# Tuning a minibinder against a plasmid pRiA4b Orf3-like protein

Target sequence: MLLKFRIILNVKEDVLRDIIIDSNIKLIQFSRVISNAFGFDSSEISTFHYSNQDWEQLDEIKIFKIDDDDEIMDNVPISNFFISEGDKLIFIYDFLNYWTFFVELYDLDDIKKIDKDFNILNSIGEVPDKPPSNIFDSTKDSNDIEFDDNYTD

Starting binder: QTLAELRAELERLIAEFRAVERETGDERLIRDYLRRIFRVLARVAEKDPDGLKRMGERGARVRRRHRAGQ

Modelled complex:
Amino acid sequence: MLLKFRIILNVKEDVLRDIIIDSNIKLIQFSRVISNAFGFDSSEISTFHYSNQDWEQLDEIKIFKIDDDDEIMDNVPISNFFISEGDKLIFIYDFLNYWTFFVELYDLDDIKKIDKDFNILNSIGEVPDKPPSNIFDSTKDSNDIEFDDNYTD
Amino acid sequence: QTLAELRAELERLIAEFRAVERETGDERLIRDYLRRIFRVLARVAEKDPDGLKRMGERGARVRRRHRAGQ
Repeated sequence: MLLKFRIILNVKEDVLRDIIIDSNIKLIQFSRVISNAFGFDSSEISTFHYSNQDWEQLDEIKIFKIDDDDEIMDNVPISNFFISEGDKLIFIYDFLNYWTFFVELYDLDDIKKIDKDFNILNSIGEVPDKPPSNIFDSTKDSNDIEFDDNYTD
Repeated sequence: QTLAELRAELERLIAEFRAVERETGDERLIRDYLRRIFRVLARVAEKDPDGLKRMGERGARVRRRHRAGQ
């Protein structure tokens, strides 16, 4: 079964990739696919978080064995996390820059075949040189008021 | 501990983790660095828990502008 994802980078510009990928791909492989789809070389530390329909960053999905009793999910197929259209995860790449990605399953396709691990179906925008405000930025007032009020949908 | 101090600590931990990974591949030491890295990230998140919730509004707005499967 093939899964279609929309992956949105959390930056001021519109930057996204739509991809089609095998549902049996392991979570650790999926992390490399996401970062490569945006032009990163997958050399930085990354992780996933559970999410909900509001794109809240919930509990971390453990992909690194830290304690002996950790049950890590790096080799779990992505079909365990993405079952229905609208299912979402958050992906964080590079813990100093904190590039944040909104990952949504938007379609399932059991007919199409791909000859590679994944294909890019759509590409909008490019990753900017620097991330916008991230978790290390304490300037709340500029982030909440000045930029969002000027935005028109 | 300030966000600037936490970022500086995180930067140092990541650099040391990369050095161990490259030079030795010592799994116990790698796990210790990862534990310390994730602990710093957790402390950063505690300083602005509402900021993580606000991220989703931007993602939802971009999603509405670009219908899936265009």

The target is a plasmid pRiA4b Orf3-like domain-containing protein from Flavobacteriales, and the binder has 70 residues and three helices. Helices 1 and 2 cover a hydrophobic surface formed by target F64, I66, F95, L96, I135 and F136, with acidic residues at its rim. Helix 3 and the tail cross the target strands bearing R6, I8, L16 and E104.

All structures and outcomes here are computed predictions, with no binding measured. Each candidate mutates the baseline, the best binder so far, and its mutations are kept only if it outperforms that baseline.

## Candidate 1: D48N

Binder D48, in the loop before helix 3, has no lasting target contact. What happens when it becomes a neutral amide?

Result: D48N outperforms the starting binder in silico and becomes the baseline. The pose shifts, and N48 hydrogen-bonds to the backbone of target I135 and D137. Unlike aspartate, asparagine can donate hydrogen bonds to carbonyls, which likely suits this target loop.

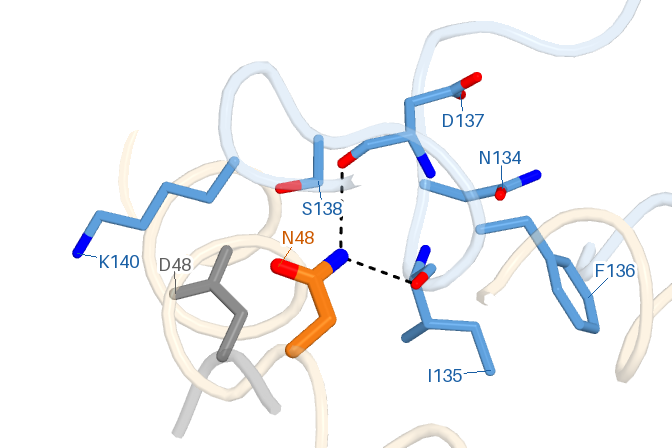
D48N near target I135, F136 and D137, with the old side chain gray, the new one orange and target residues blue. Throughout, dashed lines are the polar contacts of just the one model drawn; the description keeps to bonds found in a majority of the models.

## Candidate 2: R67Y

In the binder's tail, R67 only grazes target R6. How does tyrosine compare?

Result: The calculation rates the two about even, so the baseline stays. Y67 rests against target R6, I8 and L16 and hydrogen-bonds to target D18. Binder M55 and R58 lose backbone hydrogen bonds, perhaps offsetting that gain.

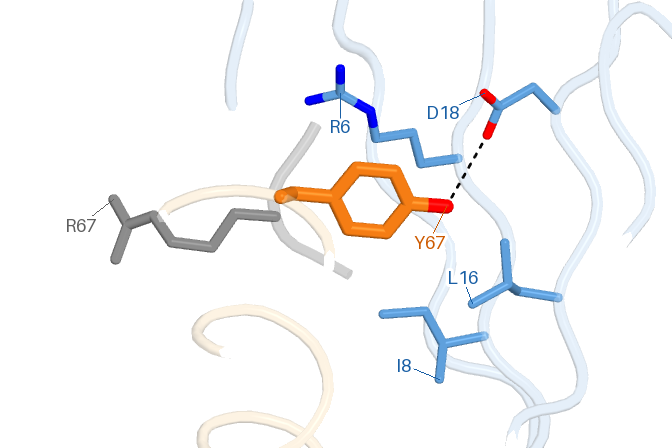
R67Y beside target R6, I8, L16 and D18.

## Candidate 3: A60Q + R67Y

A60 in helix 3 has no steady partner, and R67 brushes target R6. What if glutamine at 60 accompanies the tyrosine?

Result: The pair is favored by the calculation, and both mutations join the baseline. Q60 hydrogen-bonds to the backbone of target Q53 and lies against target W55, while Y67 again bonds to target D18. Since R67Y alone changes little, Q60's reach probably tips the balance, though it may need Y67 to do so.

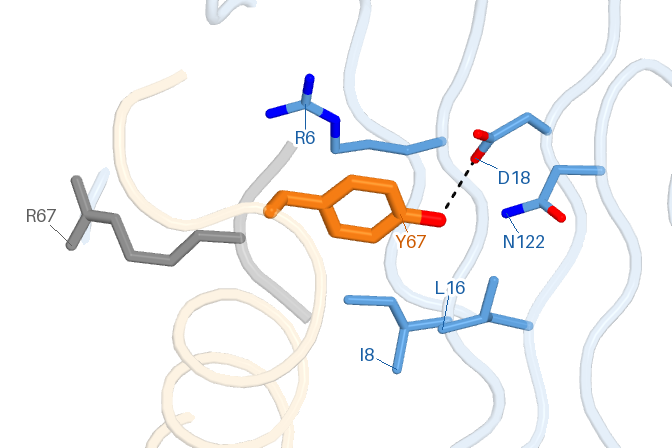
R67Y among target R6, I8, L16, D18 and N122.

## Candidate 4: R7I + A45M + L52Y + G56L

Binder R7 bonds to the backbone of target L96, and L52 touches target Q57 and I135. A45 skims target I135, and G56 target D54, W55 and F102. How do four hydrophobic or aromatic replacements fare?

Result: This candidate underperforms badly in silico. M45 reaches target Y98 and Y52 bonds to the backbone of target Q57, but I7 loses target L96, and binder L3 and L10 leave target F136. A loosened helix 1 is one plausible cause.

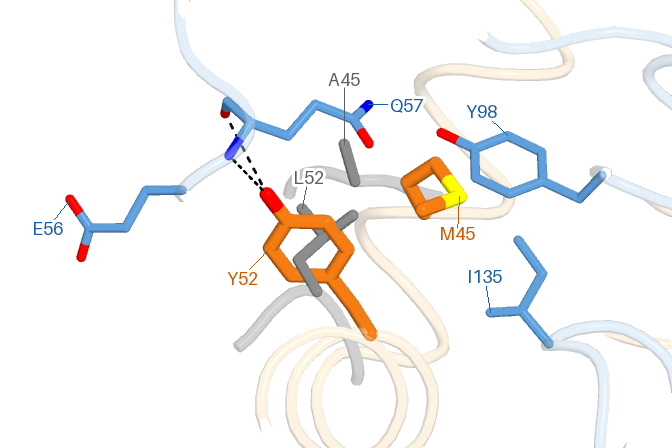
L52Y and A45M with target E56, Q57, Y98 and I135.

## Candidate 5: L3P + L10F + I14V + R58P

In helix 1, L3, L10 and I14 together cover target F95, L96 and F136. In helix 3, R58 hydrogen-bonds to target N10. What do two prolines and two size changes do?

Result: The calculation strongly disfavors them and finds no reliable placement for the binder. Proline lacks the backbone NH that a helix uses, so R58P is a suspect, but its effect is not isolated.

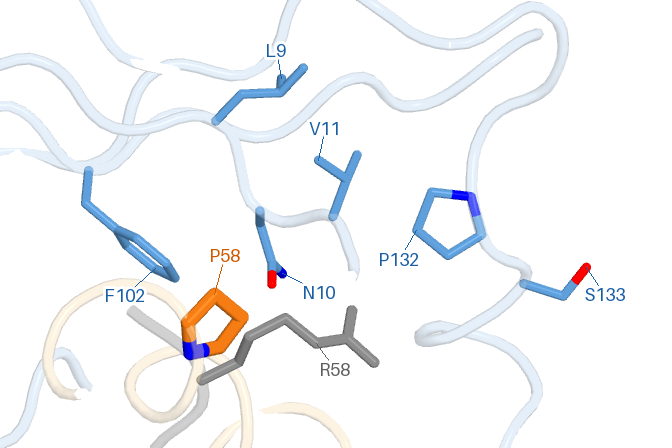
R58P with target N10, V11, F102 and S133.

## Candidate 6: M55V + Q60F

In helix 3, M55 touches target N10 and Y98, while Q60 engages target Q53 and W55. Can valine and phenylalanine take over?

Result: The pair underperforms in silico by a wide margin. Both new side chains make only glancing contact, and the bond to target Q53 disappears. Valine is probably too short, and the phenyl ring cannot replace an amide's hydrogen bond.

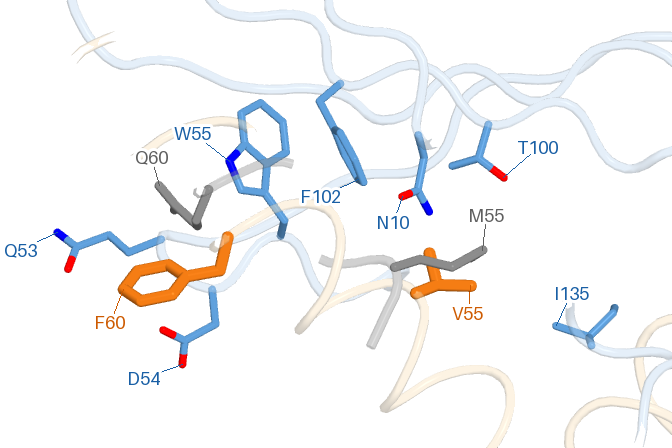
M55V and Q60F near target N10, Q53, W55, T100 and F102.

## Candidate 7: D50E + M55R + Q60K + Y67F

D50 in helix 3 has no steady contact, and M55 touches target N10 and Y98. Binder Q60 and Y67 hydrogen-bond to target Q53 and D18, respectively. What follows from a longer acid, two added positive charges and a missing hydroxyl?

Result: The set is heavily disfavored by the calculation. R55 bonds to target Q57 and T100, and K60 forms a salt bridge with target D54, but the bonds to target Q53 and D18 vanish. The new polar contacts may not repay those losses and the cost of stripping water from charges.

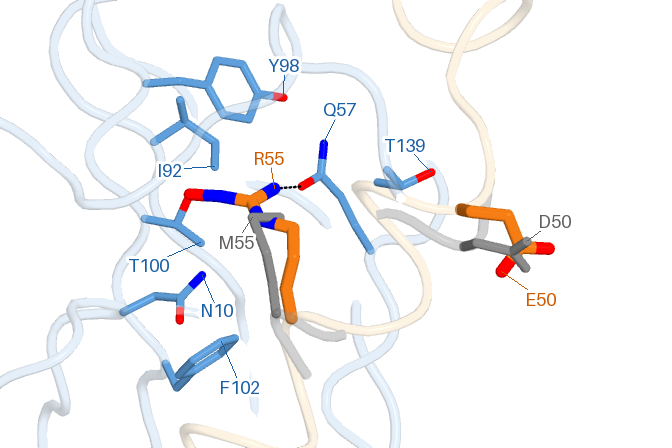
M55R and D50E with target N10, Q57, Y98 and T100.

## Candidate 8: A4P + D32S + P49A + R61E

Binder A4 (helix 1), D32 (helix 2), P49 and R61 (helix 3) all lack persistent target contacts. Does changing them matter?

Result: The candidate outperforms the baseline in silico, and all four mutations carry forward. P4 just brushes target F136, the other three still have no partner, and binder N48 and M55 gain contact with target I135. Direct contacts explain little here; the helices may simply settle differently.

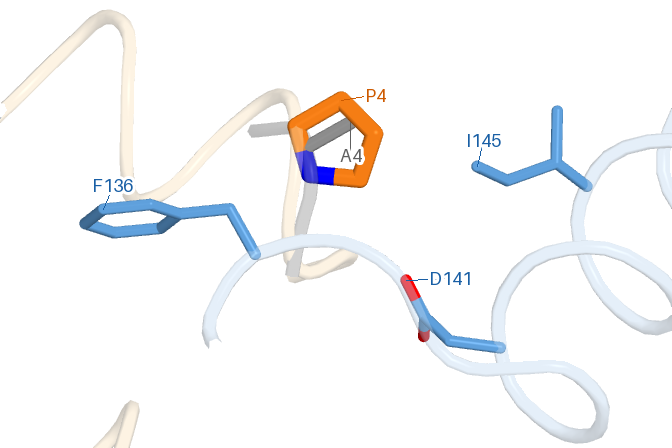
A4P near target F136, D141 and I145.

## Candidate 9: L10F

L10 in helix 1 nestles among target F95, L96 and F136. How does an aromatic ring fit there?

Result: L10F underperforms in silico. F10 keeps the same partners, but binder L34 loses target I66. The larger ring may nudge helix 2, suggesting that leucine already fills the space.

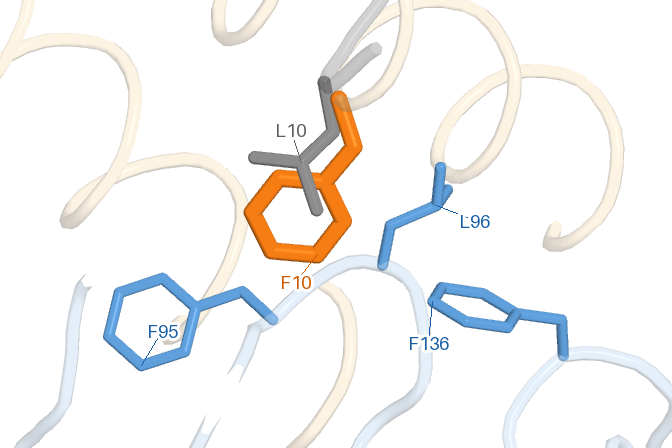
L10F among target F95, L96 and F136.

## Candidate 10: F38K + K47L

In helix 2, F38 sits against target T47, E60, F64 and F95, while K47 grazes target D141. What if position 38 gains a charge and position 47 loses one?

Result: The calculation disfavors this sharply. K38 forms a salt bridge with target E60 but gives up target T47 and F64, and L47 finds no steady partner. An ion pair is likely poor compensation for a ring in this largely hydrophobic patch.

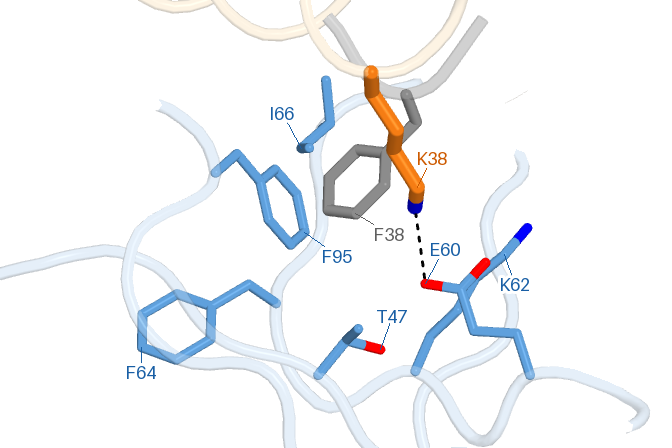
F38K with target T47, E60, F64, I66 and F95.

## Candidate 11: R7I + I37R

R7 in helix 1 bonds to the backbone of target L96, and I37 in helix 2 touches target F95. What does exchanging their side chains do?

Result: The swap underperforms severely in silico, yielding no trustworthy pose. Isoleucine cannot supply arginine's hydrogen bond, and R37 would put a charge beside a hydrophobic ring. Either could contribute.

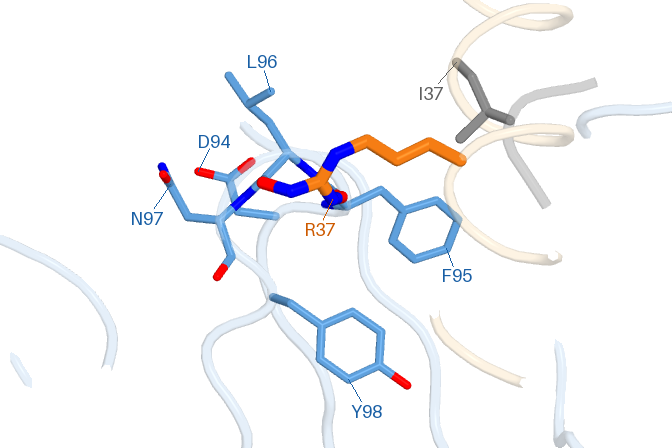
I37R with target D94, F95, L96 and Y98.

## Candidate 12: F38H + V44F + A45L + M55W

Binder F38 occupies the patch around target F64 and F95, and V44 touches target I135 and F136. A45 skims target Q57, and M55 meets target N10 and I135. How do a polar ring and three bulkier residues perform?

Result: They are strongly disfavored by the calculation. H38 bonds to target E60, and L45 and W55 reach target Y98, yet binder L3, L10 and L34 each lose a hydrophobic partner. Added bulk may pry the helices from their seats, and losing F38 may compound that.

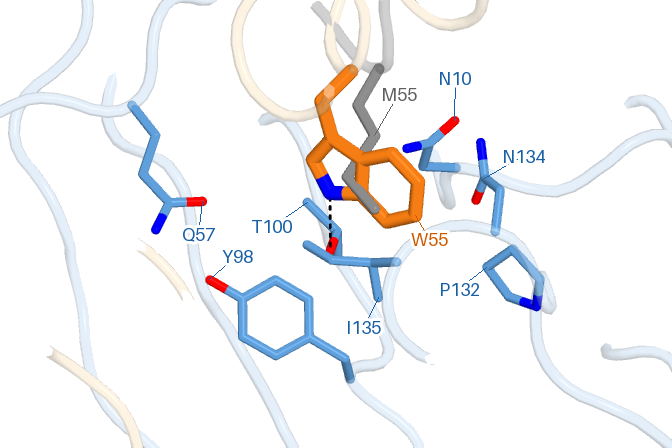
M55W near target Y98, T100, N134 and I135.

## Candidate 13: R31P + L34R + F38Y + G56Q

In helix 2, R31 pairs with target D68, while L34 and F38 cover target F64, I66 and F95. G56 in helix 3 lightly touches target W55. What do a proline and three more polar residues bring?

Result: In silico, the candidate underperforms by a long way. The pose shifts, and R34 and Y38 both engage target E60, but the salt bridges to target D67 and D68 are lost. Disrupting the hold on this target loop probably outweighs the new bonds.

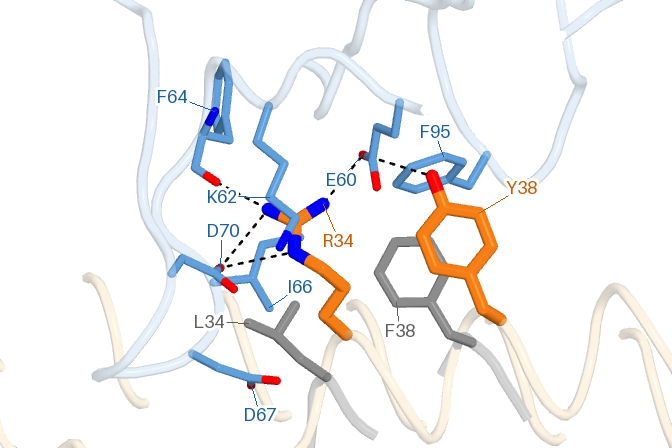
L34R and F38Y near target E60, F64, I66, D70 and F95, with the old binder overlaid on the new pose.

## Candidate 14: N48R + G59V

Binder loop residue N48 bonds to the backbone of target I135. G59 in helix 3 makes faint contact with target I8, W55 and F102. What happens when both grow?

Result: The calculation heavily disfavors the pair. R48 keeps the bond and V59 presses against target I8 and F102, but binder V44, L52 and M55 all lose target I135. Valine may act as a wedge, or arginine may displace the target loop.

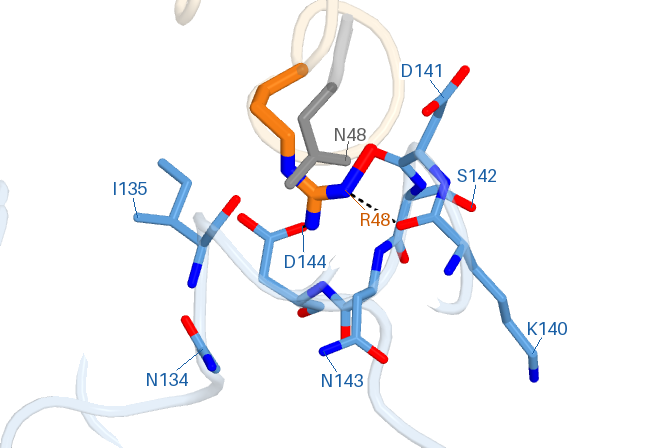
N48R beside target N134, I135, K140 and D141.

## Candidate 15: L3R

Near the start of helix 1, L3 contacts target F136 and D141. Does arginine suit this mixed environment?

Result: L3R underperforms in silico. R3 touches target F136 and S138 but forms no salt bridge with target D141. It seems to sacrifice leucine's hydrophobic fit without finding a partner for its charge.

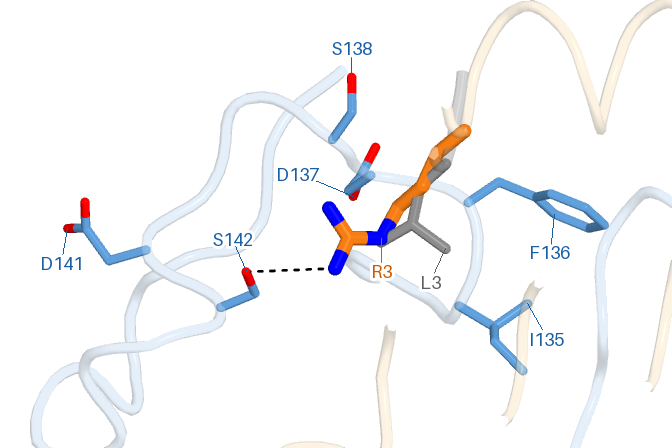
L3R near target F136, S138 and D141.

## Candidate 16: Q60A + Y67R

Binder Q60 bonds to the backbone of target Q53, and Y67 to target D18. What does restoring both starting residues do now?

Result: The reversal is disfavored by the calculation. A60 hardly reaches target W55, and R67 bonds through its backbone to target R6 and N122, abandoning target L16 and D18. This supports the value of Q60 and Y67 as a pair.

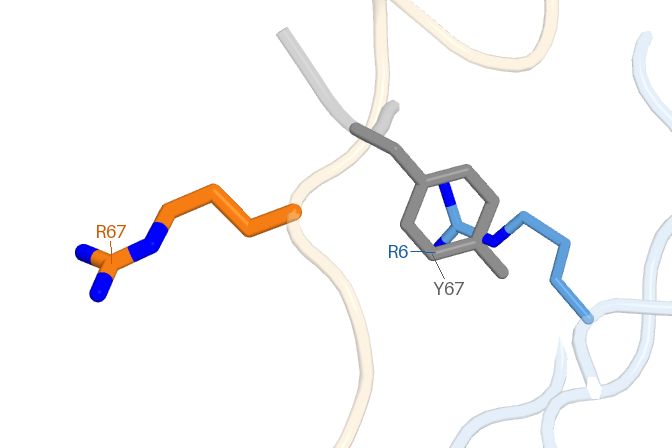
Y67R beside target R6, with the old binder overlaid on the new pose.

## Candidate 17: L41Q + K47A + G59L + Y67F

In helix 2, L41 touches target F95 and K47 brushes target D141. Further along, G59 skims target I8, W55 and F102, and Y67 bonds to target D18. How does this redistribution of bulk and polarity fare?

Result: It greatly underperforms in silico. Q41 stays on target F95, L59 contacts glycine's neighbors more fully, and F67 loses the hydrogen bond. Binder L10 and L34 also shed hydrophobic contacts. Crowding at 59, polarity at 41 and the missing hydroxyl are all possible causes.

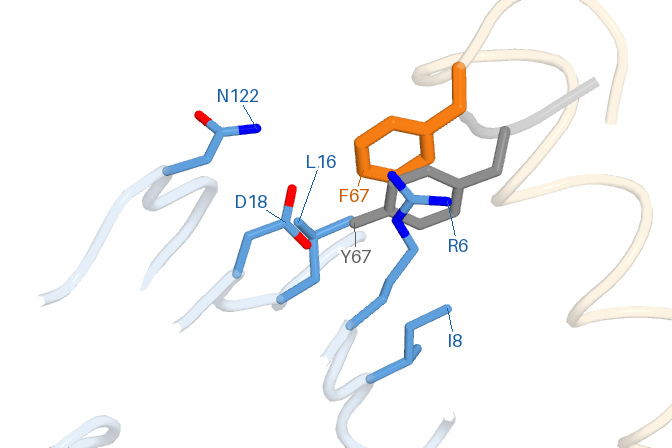
Y67F among target R6, I8, L16 and D18.

## Candidate 18: R63K

R63 in helix 3 forms a salt bridge with target E104 while sitting near the like-charged target R6. How does lysine compare?

Result: The two are roughly level in silico, and the baseline keeps R63. K63 retains the salt bridge and touches target W55, though it lies near target R6 and K88. Positive charge may matter more here than exact shape.

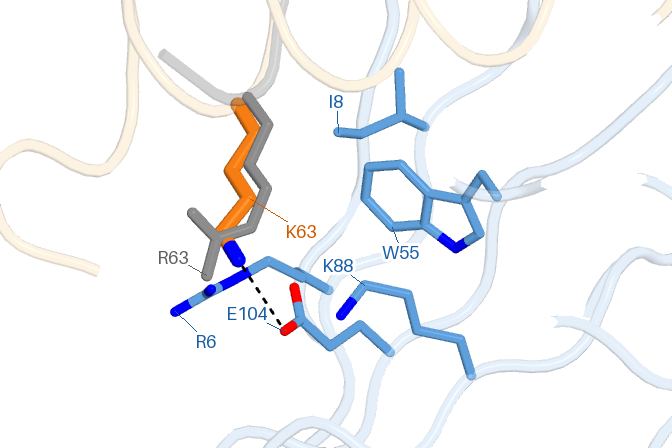
R63K with target R6, W55, K88 and E104.

## The final design

The best design is candidate 8, carrying A4P + D32S + D48N + P49A + A60Q + R61E + R67Y. It far outperforms the starting binder in silico, and its interface is predicted with confidence.

Final binder: QTLPELRAELERLIAEFRAVERETGDERLIRSYLRRIFRVLARVAEKNADGLKRMGERGQEVRRRHYAGQ

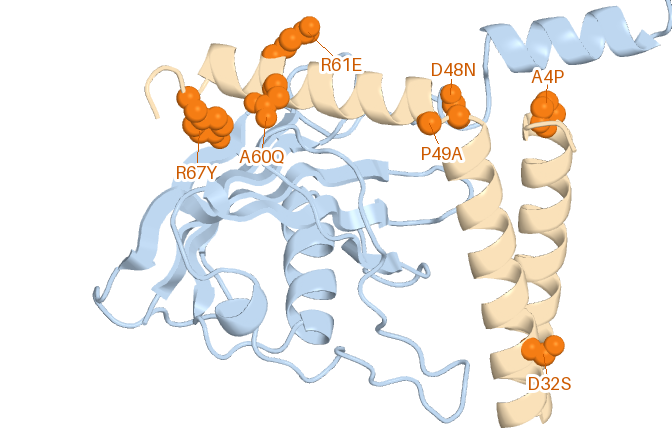
The final complex, with the target pale blue, the binder pale orange and side chains that differ from the start as orange spheres.

## What this target wants from a binder

The predictions favor closely fitted hydrophobic side chains over target F64, I66, F95, L96, I135 and F136. Binder L3, L10, I14, L34, I37, F38, L41, V44 and M55 provide them. Single mutations support leucine at 3 and 10; evidence for the others comes from combinations, including three replacements of F38.

Around that core, the favored design places hydrogen-bond donors against the target backbone: binder R7 at target L96, N48 at target I135 and Q60 at target Q53. Together with Q60, it uses Y67 to cover the strands and reach target D18. Binder arginines 18, 31, 35, 63 and 65 meet acidic target residues, and lysine serves about equally at 63. Positions with little direct contact are also worth varying.

The predictions disfavor combinations that put polar groups in the hydrophobic core, enlarge binder G56 or G59, or replace contacting helix residues with proline, although proline is tolerated at position 4. A new salt bridge or extra contact is no guarantee of better predicted binding when established contacts are lost elsewhere.